The binder covers a patch of helices and loops on an Antitoxin SocA-like Panacea domain-containing protein from Lactobacillaceae, where aromatic side chains lie among polar and charged ones. It is a 65-residue minibinder that meets this surface with two helices and the loop between them. All structures and effects on binding described here are computed, and none is measured.

Target sequence: MTVDALAKRIIGVVRQRNVPVTNLQLQKVLFFTLKQALNQQLLNEPAIEKTYDQPFEVWRYGPVEREIYEKYKVYGADPITERDTENSEYQVLNSVIFQFLQRDTFELIHISHQEKFWSQHETHLIGWRSQIAYTLDDVAMED

Starting binder: NEYKEDFKNLKKELVKEAKRNKRSWDTVEENVKILLSIVEGSGDEEAAEEVRQLLKEFKREYSKN

The predicted pose of the binder on its target:
């Protein structure tokens, strides 16, 4: 269980539902899926702690997990074509993932900008990216 | 350099979604304003002007229909 494995589960849902996903969309779906899993207790505490092995950071276009972003940046704004891997550990999240895949990516960015953690740290952004990290409590925070 | 790629990808995503999904003007306008806020916050005035021109282009296209 890692944040990379959760990202691969999202790509698996993309393949199952035959819909496209971009790197930007993947980041937003990843963040909001984890937030909902925390707030609805869809994963147990050990699974959550293992999943969150690398943090989201405050970037200009919302929370971004830097290593996943770098992994898929080769696609630019084009759909990610990587094959999914089997991961039964996250199958409970499939419906939540698909709900967020159907949301407008810019709507999700806007929502993340209105959240307290992002907005209070926005003034410390210089340009496009920061190393200001979300804790699990910060991810779980509901407005 | 990587920051130019960030803007380029955001703009491409916005344009693809606006054209492919037949979104309402309200949705397209809101998404362009979100992108404008992003680039204004970044301090990239060239990108901000590109986004302002994109807003004008979309507004013209939607007023024809």
């Amino acid at each position: 269980m890692t944040v990379d494995a959760l990202a691969k589960r999202i790509i698996g849902v993309v393949r199952q539902r035959n819909v496209p996903v971009t790197n930007l969309q993947l980041q937003k779906v990843l963040f909001f899926t984890l937030k909902q899993a925390l707030n609805q207790q869809l994963l147990n505490e050990p699974a959550i702690e293992k999943t969150y092995d690398q943090p989201f950071e405050v970037w200009r276009y919302g929370p971004v997990e830097r290593e996943i972003y770098e992994k898929y940046k080769v696609y630019g704004a084009d759909p990610i074509t990587e094959r999914d891997t089997e991961n039964s550990e996250y199958q409970v999240l499939n419906s939540v993932i698909f709900q967020f895949l159907q949301r407008d990516t810019f709507e999700l960015i806007h929502i993340s900008h209105q959240e307290k953690f992002w907005s209070q740290h926005e003034t410390h952004l210089i340009g496009w990216r920061s190393q200001i990290a979300y804790t699990l409590d910060d991810v779980a925070m509901e407005d | 350099n990587e920051y130019k790629e960030d803007f380029k990808n955001l703009k491409k995503e916005l344009v693809k979604e606006a054209k492919r999904n037949k979104r309402s003007w309200d949705t397209v306008e809101e998404n362009v304003k979100i992108l404008l806020s992003i680039v204004e916050g970044s301090g990239d005035e060239e990108a901000a002007e590109e986004v302002r021109q994109l807003l004008k282009e979309f507004k013209r296209e939607y007023s024809k229909n």

The starting binder is the first running best. Mutated positions are always the binder's, and the residues they touch are the target's.

Round 1. What do N to D at position 9 and L to R at position 10 do? In the first helix, N9 hydrogen-bonds to the backbone of A77, and L10 nestles among L24, Y61, F106 and W128.

Result: Computed binding goes down sharply, and the pair is dropped. The variant cannot be placed reliably on the target. Putting charged arginine into a hydrophobic cluster is a likely cause, though D9 may contribute.

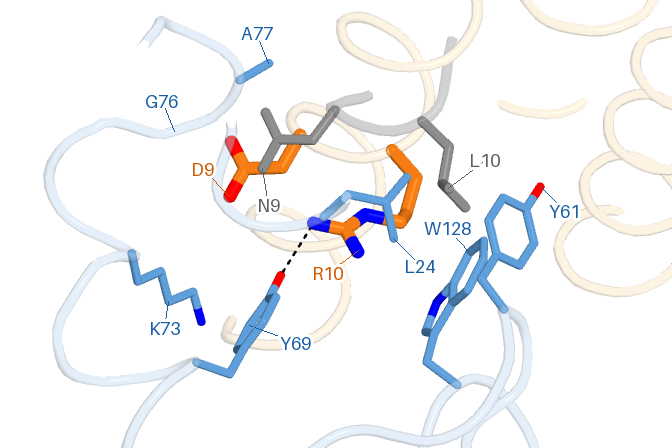
L to R at position 10 and N to D at position 9 near the target's L24, Y61, A77 and W128, with old side chains gray, new ones orange and target residues blue. Only one of the repeated predictions is pictured each time, with dashes for its possible hydrogen bonds; the text follows the consensus of the predictions, so the two can differ.

Round 2. How about Y to I at position 3 with R to P at position 23? Y3 rests on W128 and R129, while R23, in the loop, forms a salt bridge with D104.

Result: The pair is expected to hurt badly and is not kept. No dependable binding position emerges. Isoleucine lacks tyrosine's flat ring, and proline restricts the loop's backbone, so either could be responsible.

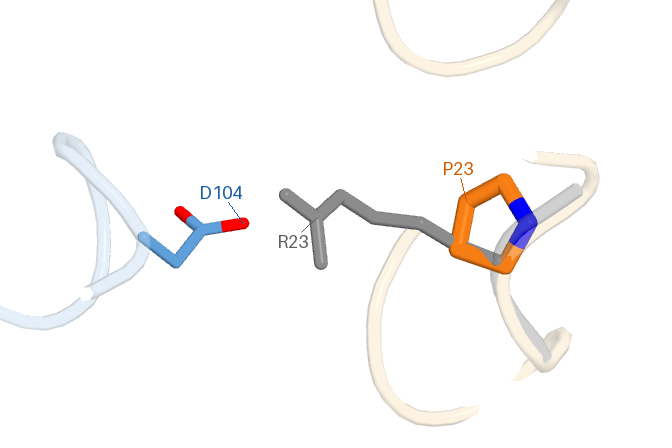
R to P at position 23, overlaid on the earlier pose beside the target's D104.

Round 3. What follows from N to Q at position 9 and E to D at position 13? N9 touches G76 and A77. E13 hydrogen-bonds to T22 and T105 and lies against L24 and F106.

Result: Computed binding falls steeply, so the running best stands. The variant's placement is uncertain. Both mutations preserve chemistry but alter length, suggesting that reach matters for these hydrogen bonds.

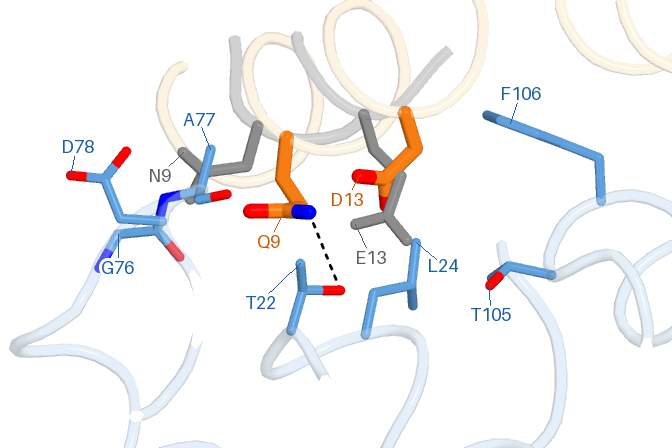
E to D at position 13 and N to Q at position 9, with the target's T22, A77 and T105.

Round 4. What happens with F to A at position 7 and V to Y at position 39? F7 leans on W128, which V39, in the second helix, only grazes.

Result: This is expected to hurt greatly and is set aside. Again there is no reliable pose to inspect. Alanine may leave the tryptophan uncovered, or tyrosine may crowd it.

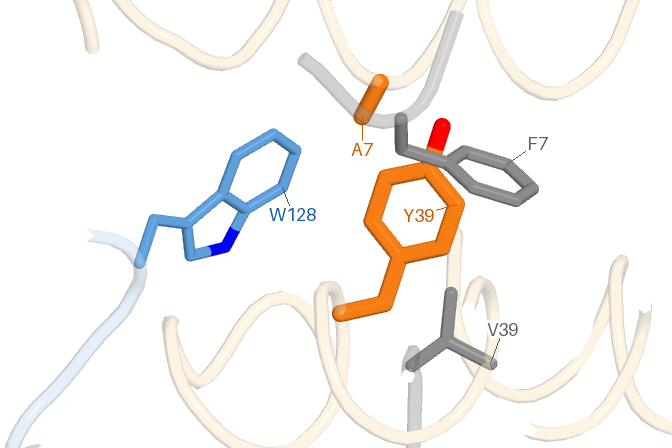
F to A at position 7 and V to Y at position 39 around the target's W128.

Round 5. How does the second helix take I to L at position 34 and S to A at position 42? I34 sits against F106 and H110, and S42 against W128.

Result: Computed binding goes up, and both mutations enter the running best. L34 keeps the old contacts and adds I109, while A42 adds G127. Leucine may fit this hydrophobic spot more fully, alanine suits a nonpolar neighbour, and both favor helices. Their contributions cannot be separated.

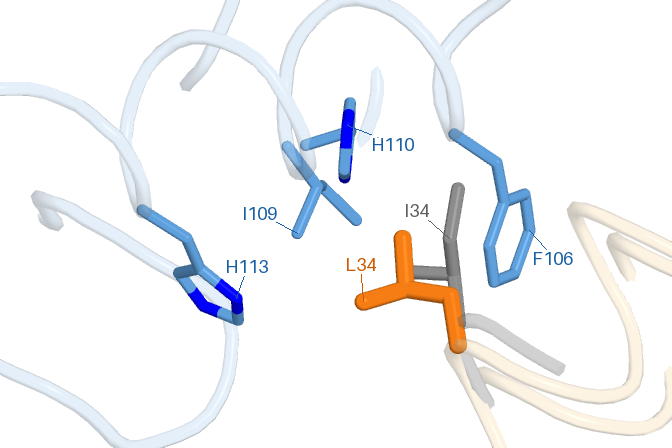
I to L at position 34, with the target's F106, I109, H110 and H113.

Round 6. What comes of R to Y at position 23 and V to S at position 39? R23 pairs with D104, and V39 now rests on W128.

Result: Computed binding drops a long way, and neither mutation is kept. The binder shifts. Y23 touches D104, F106 and E107, but S39 has no lasting partner, and the binder's Y3 and F7 leave W128. Losing valine's nonpolar surface may loosen the packing around that tryptophan.

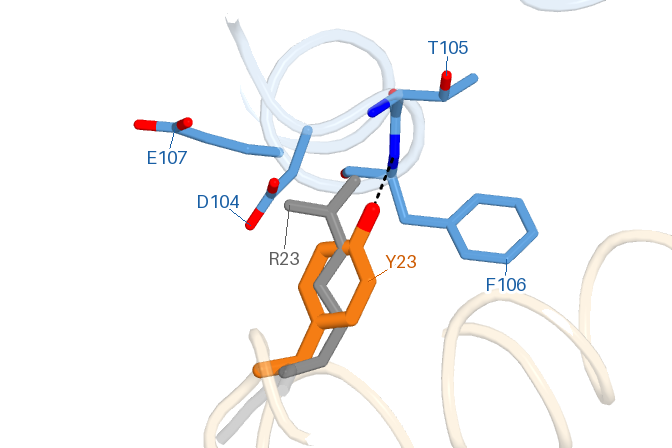
R to Y at position 23 by the target's D104, F106 and E107, with the old binder overlaid on the new pose.

Round 7. What about F to L at position 7 and A to S at position 42? Both old residues contact W128, and A42 also meets G127.

Result: The mutations are expected to hurt considerably and are discarded. Both new residues still touch W128, but the G127 contact goes, as do salt bridges from the binder's K12 and K16 to D78. The tryptophan may prefer an aromatic partner at 7, a nonpolar one at 42, or both.

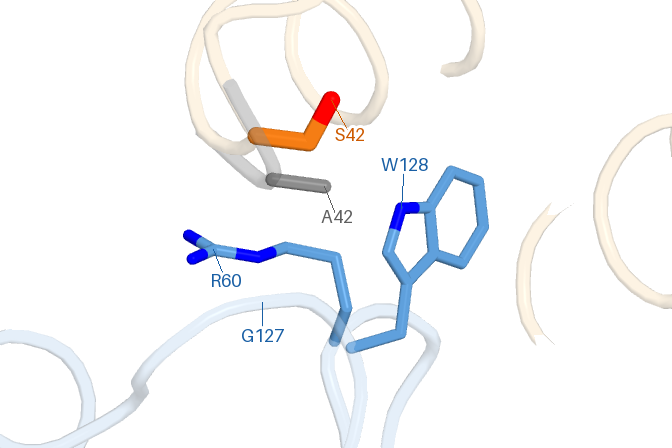
A to S at position 42, near the target's R60, G127 and W128.

Round 8. What is the effect of N to F at position 31 and A to F at position 42? N31 hydrogen-bonds to D104 and touches F106, while A42 lies against G127 and W128.

Result: Computed binding goes far down, leaving the running best unchanged. F31 reaches Y61, F106, I109 and H110, and F42 meets I126 and G127. However, the binder moves, and its L10 loses L24 and F106. The added bulk probably displaces the original fit.

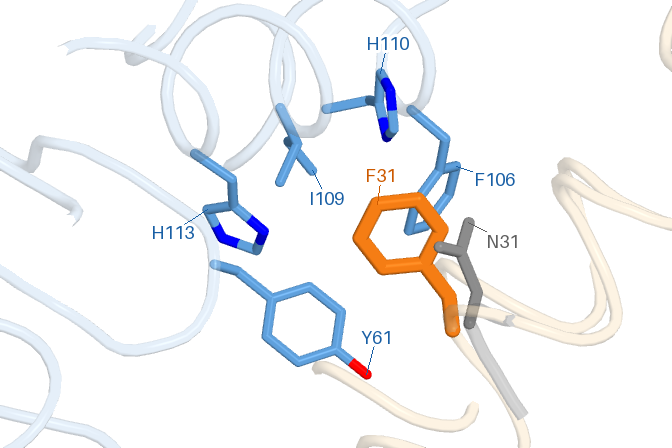
N to F at position 31 among the target's Y61, F106, I109 and H110, with the old binder overlaid on the new pose.

Round 9. How do E to F at position 13 and L to D at position 14 fare? E13 hydrogen-bonds to T22 and touches L24, and L14 rests on F106.

Result: They are expected to hurt severely and go no further. No trustworthy pose is found. Phenylalanine cannot make glutamate's hydrogen bond, and aspartate brings charge to a hydrophobic contact, so both are plausible causes.

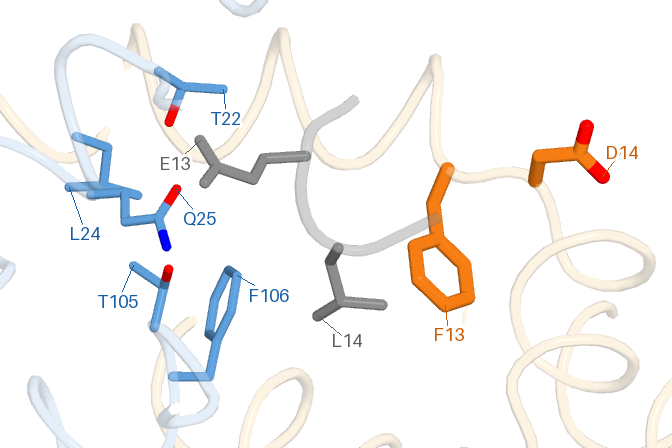
E to F at position 13 and L to D at position 14, overlaid on the earlier pose near the target's T22, L24 and F106.

Round 10. What do L to P at position 10 and I to M at position 38 bring? L10 occupies the cluster of L24, Y61, F106 and W128, while I38 contacts R60, Y61, H113 and W128.

Result: Computed binding plunges, and the pair is rejected. The binder has no convincing placement. Proline probably disrupts the first helix, which leaves methionine's own effect unknown.

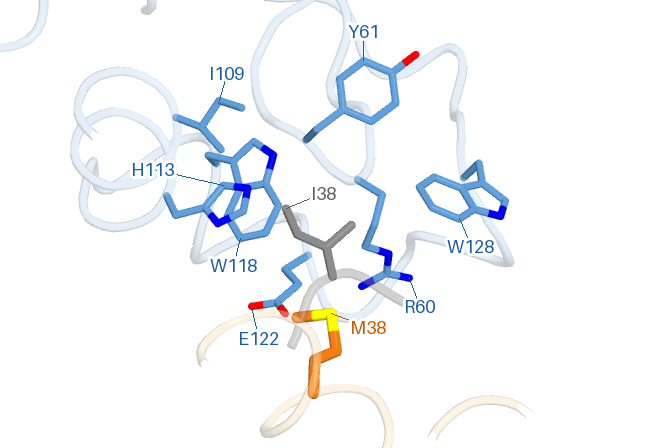
I to M at position 38, overlaid on the earlier pose by the target's R60, Y61, H113 and W128.

Round 11. What happens with R to A at position 23 and L to N at position 34? R23 holds the salt bridge to D104, and L34 covers F106, I109 and H110.

Result: This is expected to hurt a great deal and is not adopted. In a shifted pose, A23 scarcely reaches D104 and N34 lies against R60 and Y61. Polar asparagine seems ill suited to leucine's old site, and the lost salt bridge may add to the cost.

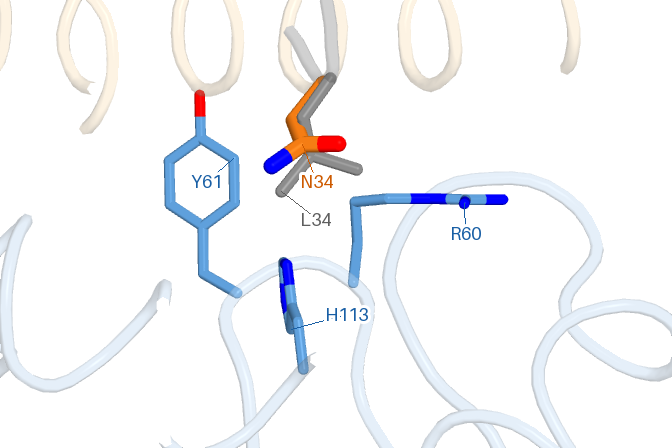
L to N at position 34 near the target's R60, Y61 and H113, with the old binder overlaid on the new pose.

Round 12. How about G to A at position 41 and A to G at position 42? The backbone of G41 hydrogen-bonds to R60, and A42 touches G127 and W128.

Result: Computed binding goes down, so the running best stays. A41 touches R60 without the hydrogen bond, and G42 only brushes R60 and W128. Removing the methyl group at 42 likely costs both packing and helix stability.

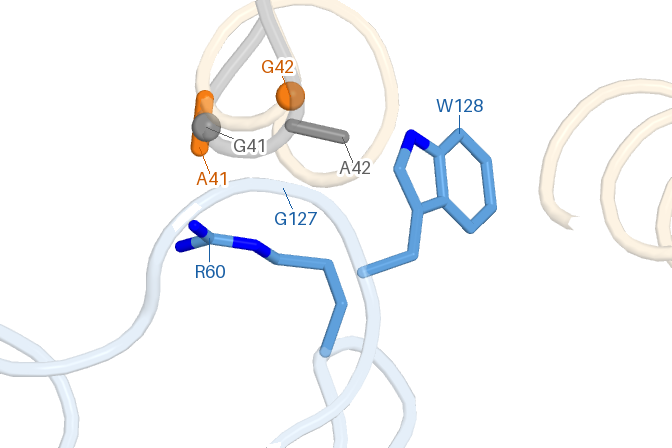
A to G at position 42 and G to A at position 41, with the target's R60, G127 and W128.

Round 13. What follows from L to I at position 10 and R to A at position 23? L10 spans L24, Y61, F106 and W128, and R23 pairs with D104.

Result: The pair is expected to hurt markedly and is dropped. I10 retains only Y61 and W128, and A23 hardly meets D104. Isoleucine branches closer to the backbone, so shape may matter at 10, though the short alanine could share the blame.

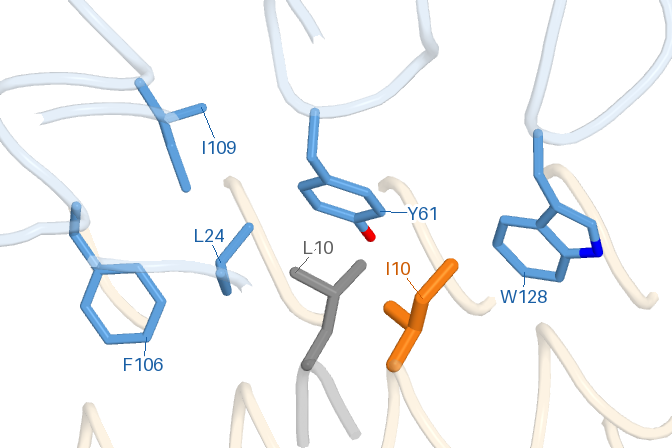
L to I at position 10 among the target's L24, Y61, F106 and W128.

Round 14. What do E to Q at position 17 and R to Y at position 23 do? E17, in the first helix, has no consistent partner, while R23 forms its salt bridge with D104.

Result: They are expected to help, and both join the running best. Q17 hydrogen-bonds to T105, Y23 lies against D104 and hydrogen-bonds to it, and the binder's R20 now touches the target's P20. Removing a negative charge near acidic D104 may be useful too. Y23 also appears in round 6, so that loss likely involves S39 or the combination.

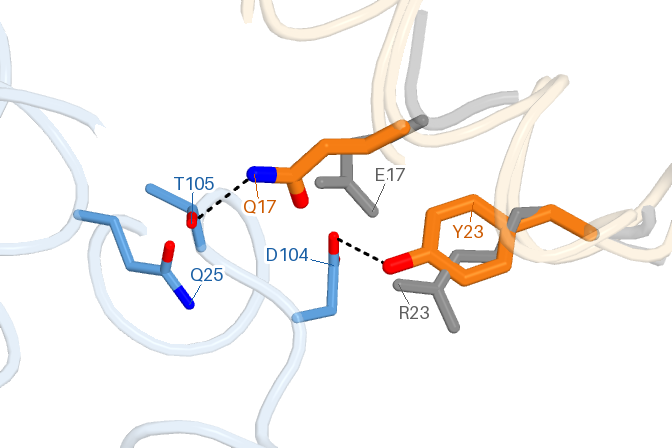
R to Y at position 23 and E to Q at position 17, with the target's Q25, D104 and T105.

Round 15. What comes of F to K at position 7 and L to F at position 14? F7 lies on W128, and L14 on F106.

Result: Computed binding goes down heavily, and neither is retained. Both contacts survive, but the binder's E2, N9 and L10 lose links to R129, A77 and L24, respectively. Lysine may replace the ring poorly, or the bulkier F14 may nudge the first helix.

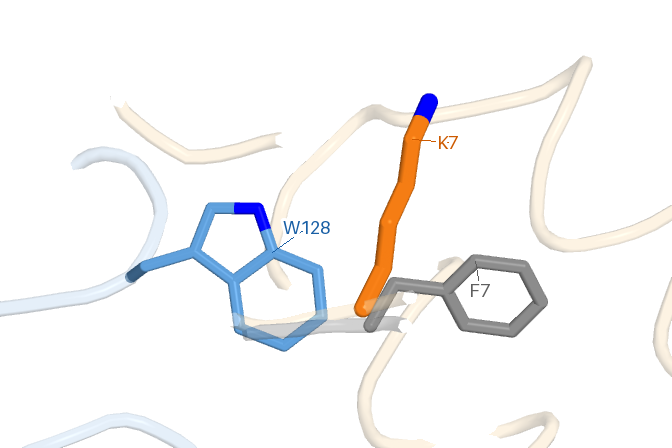
F to K at position 7 beside the target's W128.

Round 16. How do K to F at position 16 and G to R at position 41 fare? K16 forms a salt bridge with D78, and G41 makes a backbone hydrogen bond to R60.

Result: Computed binding is essentially unchanged, and the running best stays. F16 trades the salt bridge for contact with the target's P20. R41 keeps the backbone bond and pairs with E122, but brings positive charge close to R60. Gains and losses may cancel.

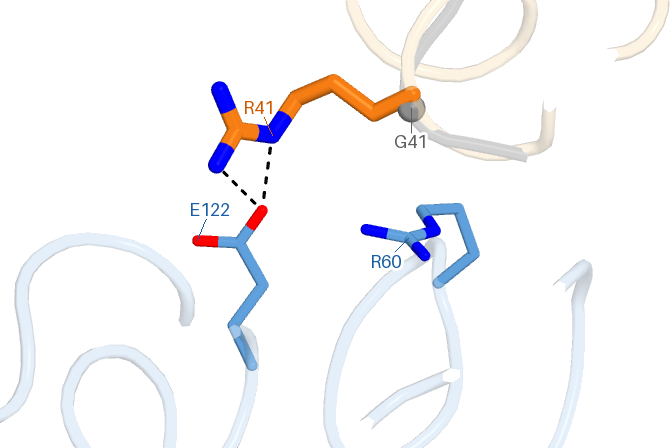
G to R at position 41, with the target's R60 and E122.

Round 17. What about D to Q at position 6 and L to V at position 14? D6 forms a salt bridge with R129, hydrogen-bonds to Y69 and touches Y61 and W128. L14 rests on F106.

Result: The pair is expected to hurt substantially and is not kept. Q6 hydrogen-bonds to Y61 and touches W128 but loses R129 and Y69, while V14 still meets F106. The missing charge is a likely cause, and valine's weaker helix preference may contribute.

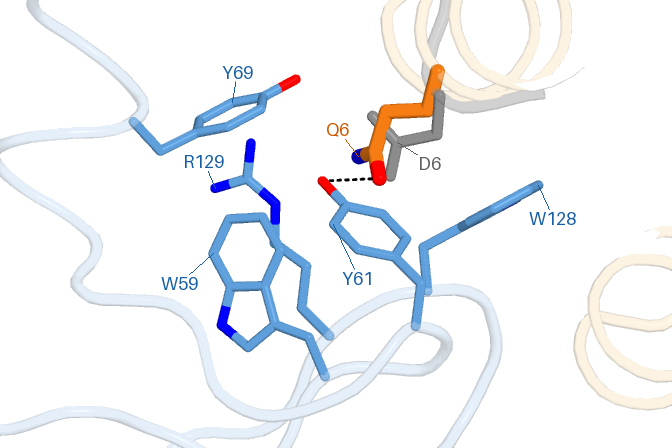
D to Q at position 6 among the target's Y61, Y69, W128 and R129.

The overall best is the round 14 design, carrying E to Q at position 17, R to Y at position 23, I to L at position 34 and S to A at position 42. Its predicted binding is far better than the start's, and its interface is modelled with confidence.

Final binder: NEYKEDFKNLKKELVKQAKRNKYSWDTVEENVKLLLSIVEGAGDEEAAEEVRQLLKEFKREYSKN

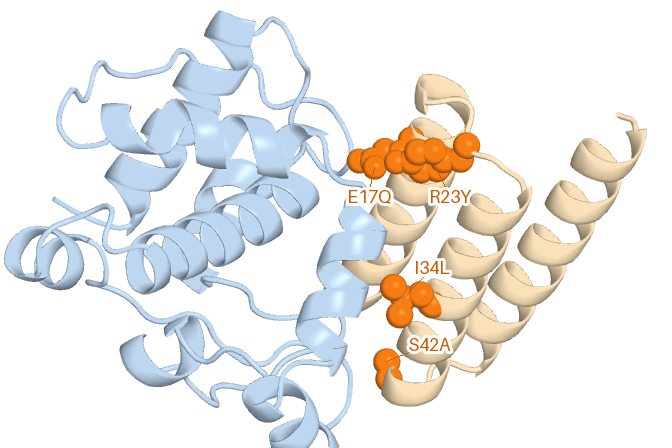
The whole final complex, with the target pale blue, the binder pale orange and side chains that differ from the start as orange spheres.

Because mutations come in pairs, preferences at single positions are inferences. The predictions favor close packing around the target's W128 and Y61, supplied by the binder's aromatic Y3 and F7, aliphatic L10, I38 and V39, and small A42. Against the target's F106, they favor leucine at binder positions 14 and 34.

Around this core, they favor polar side chains of suitable reach. The binder's acidic D6 meets the target's R129, N9 meets the backbone of A77, E13 meets T22, Q17 meets T105, and Y23 and N31 meet D104. Binder positions 16 and 41 appear more tolerant, at least when changed together.

The predictions argue against charged or polar replacements at the hydrophobic contacts, proline within the first helix, large rings at binder positions 31 and 42 together, and a side chain at 23 too short to engage the target's D104.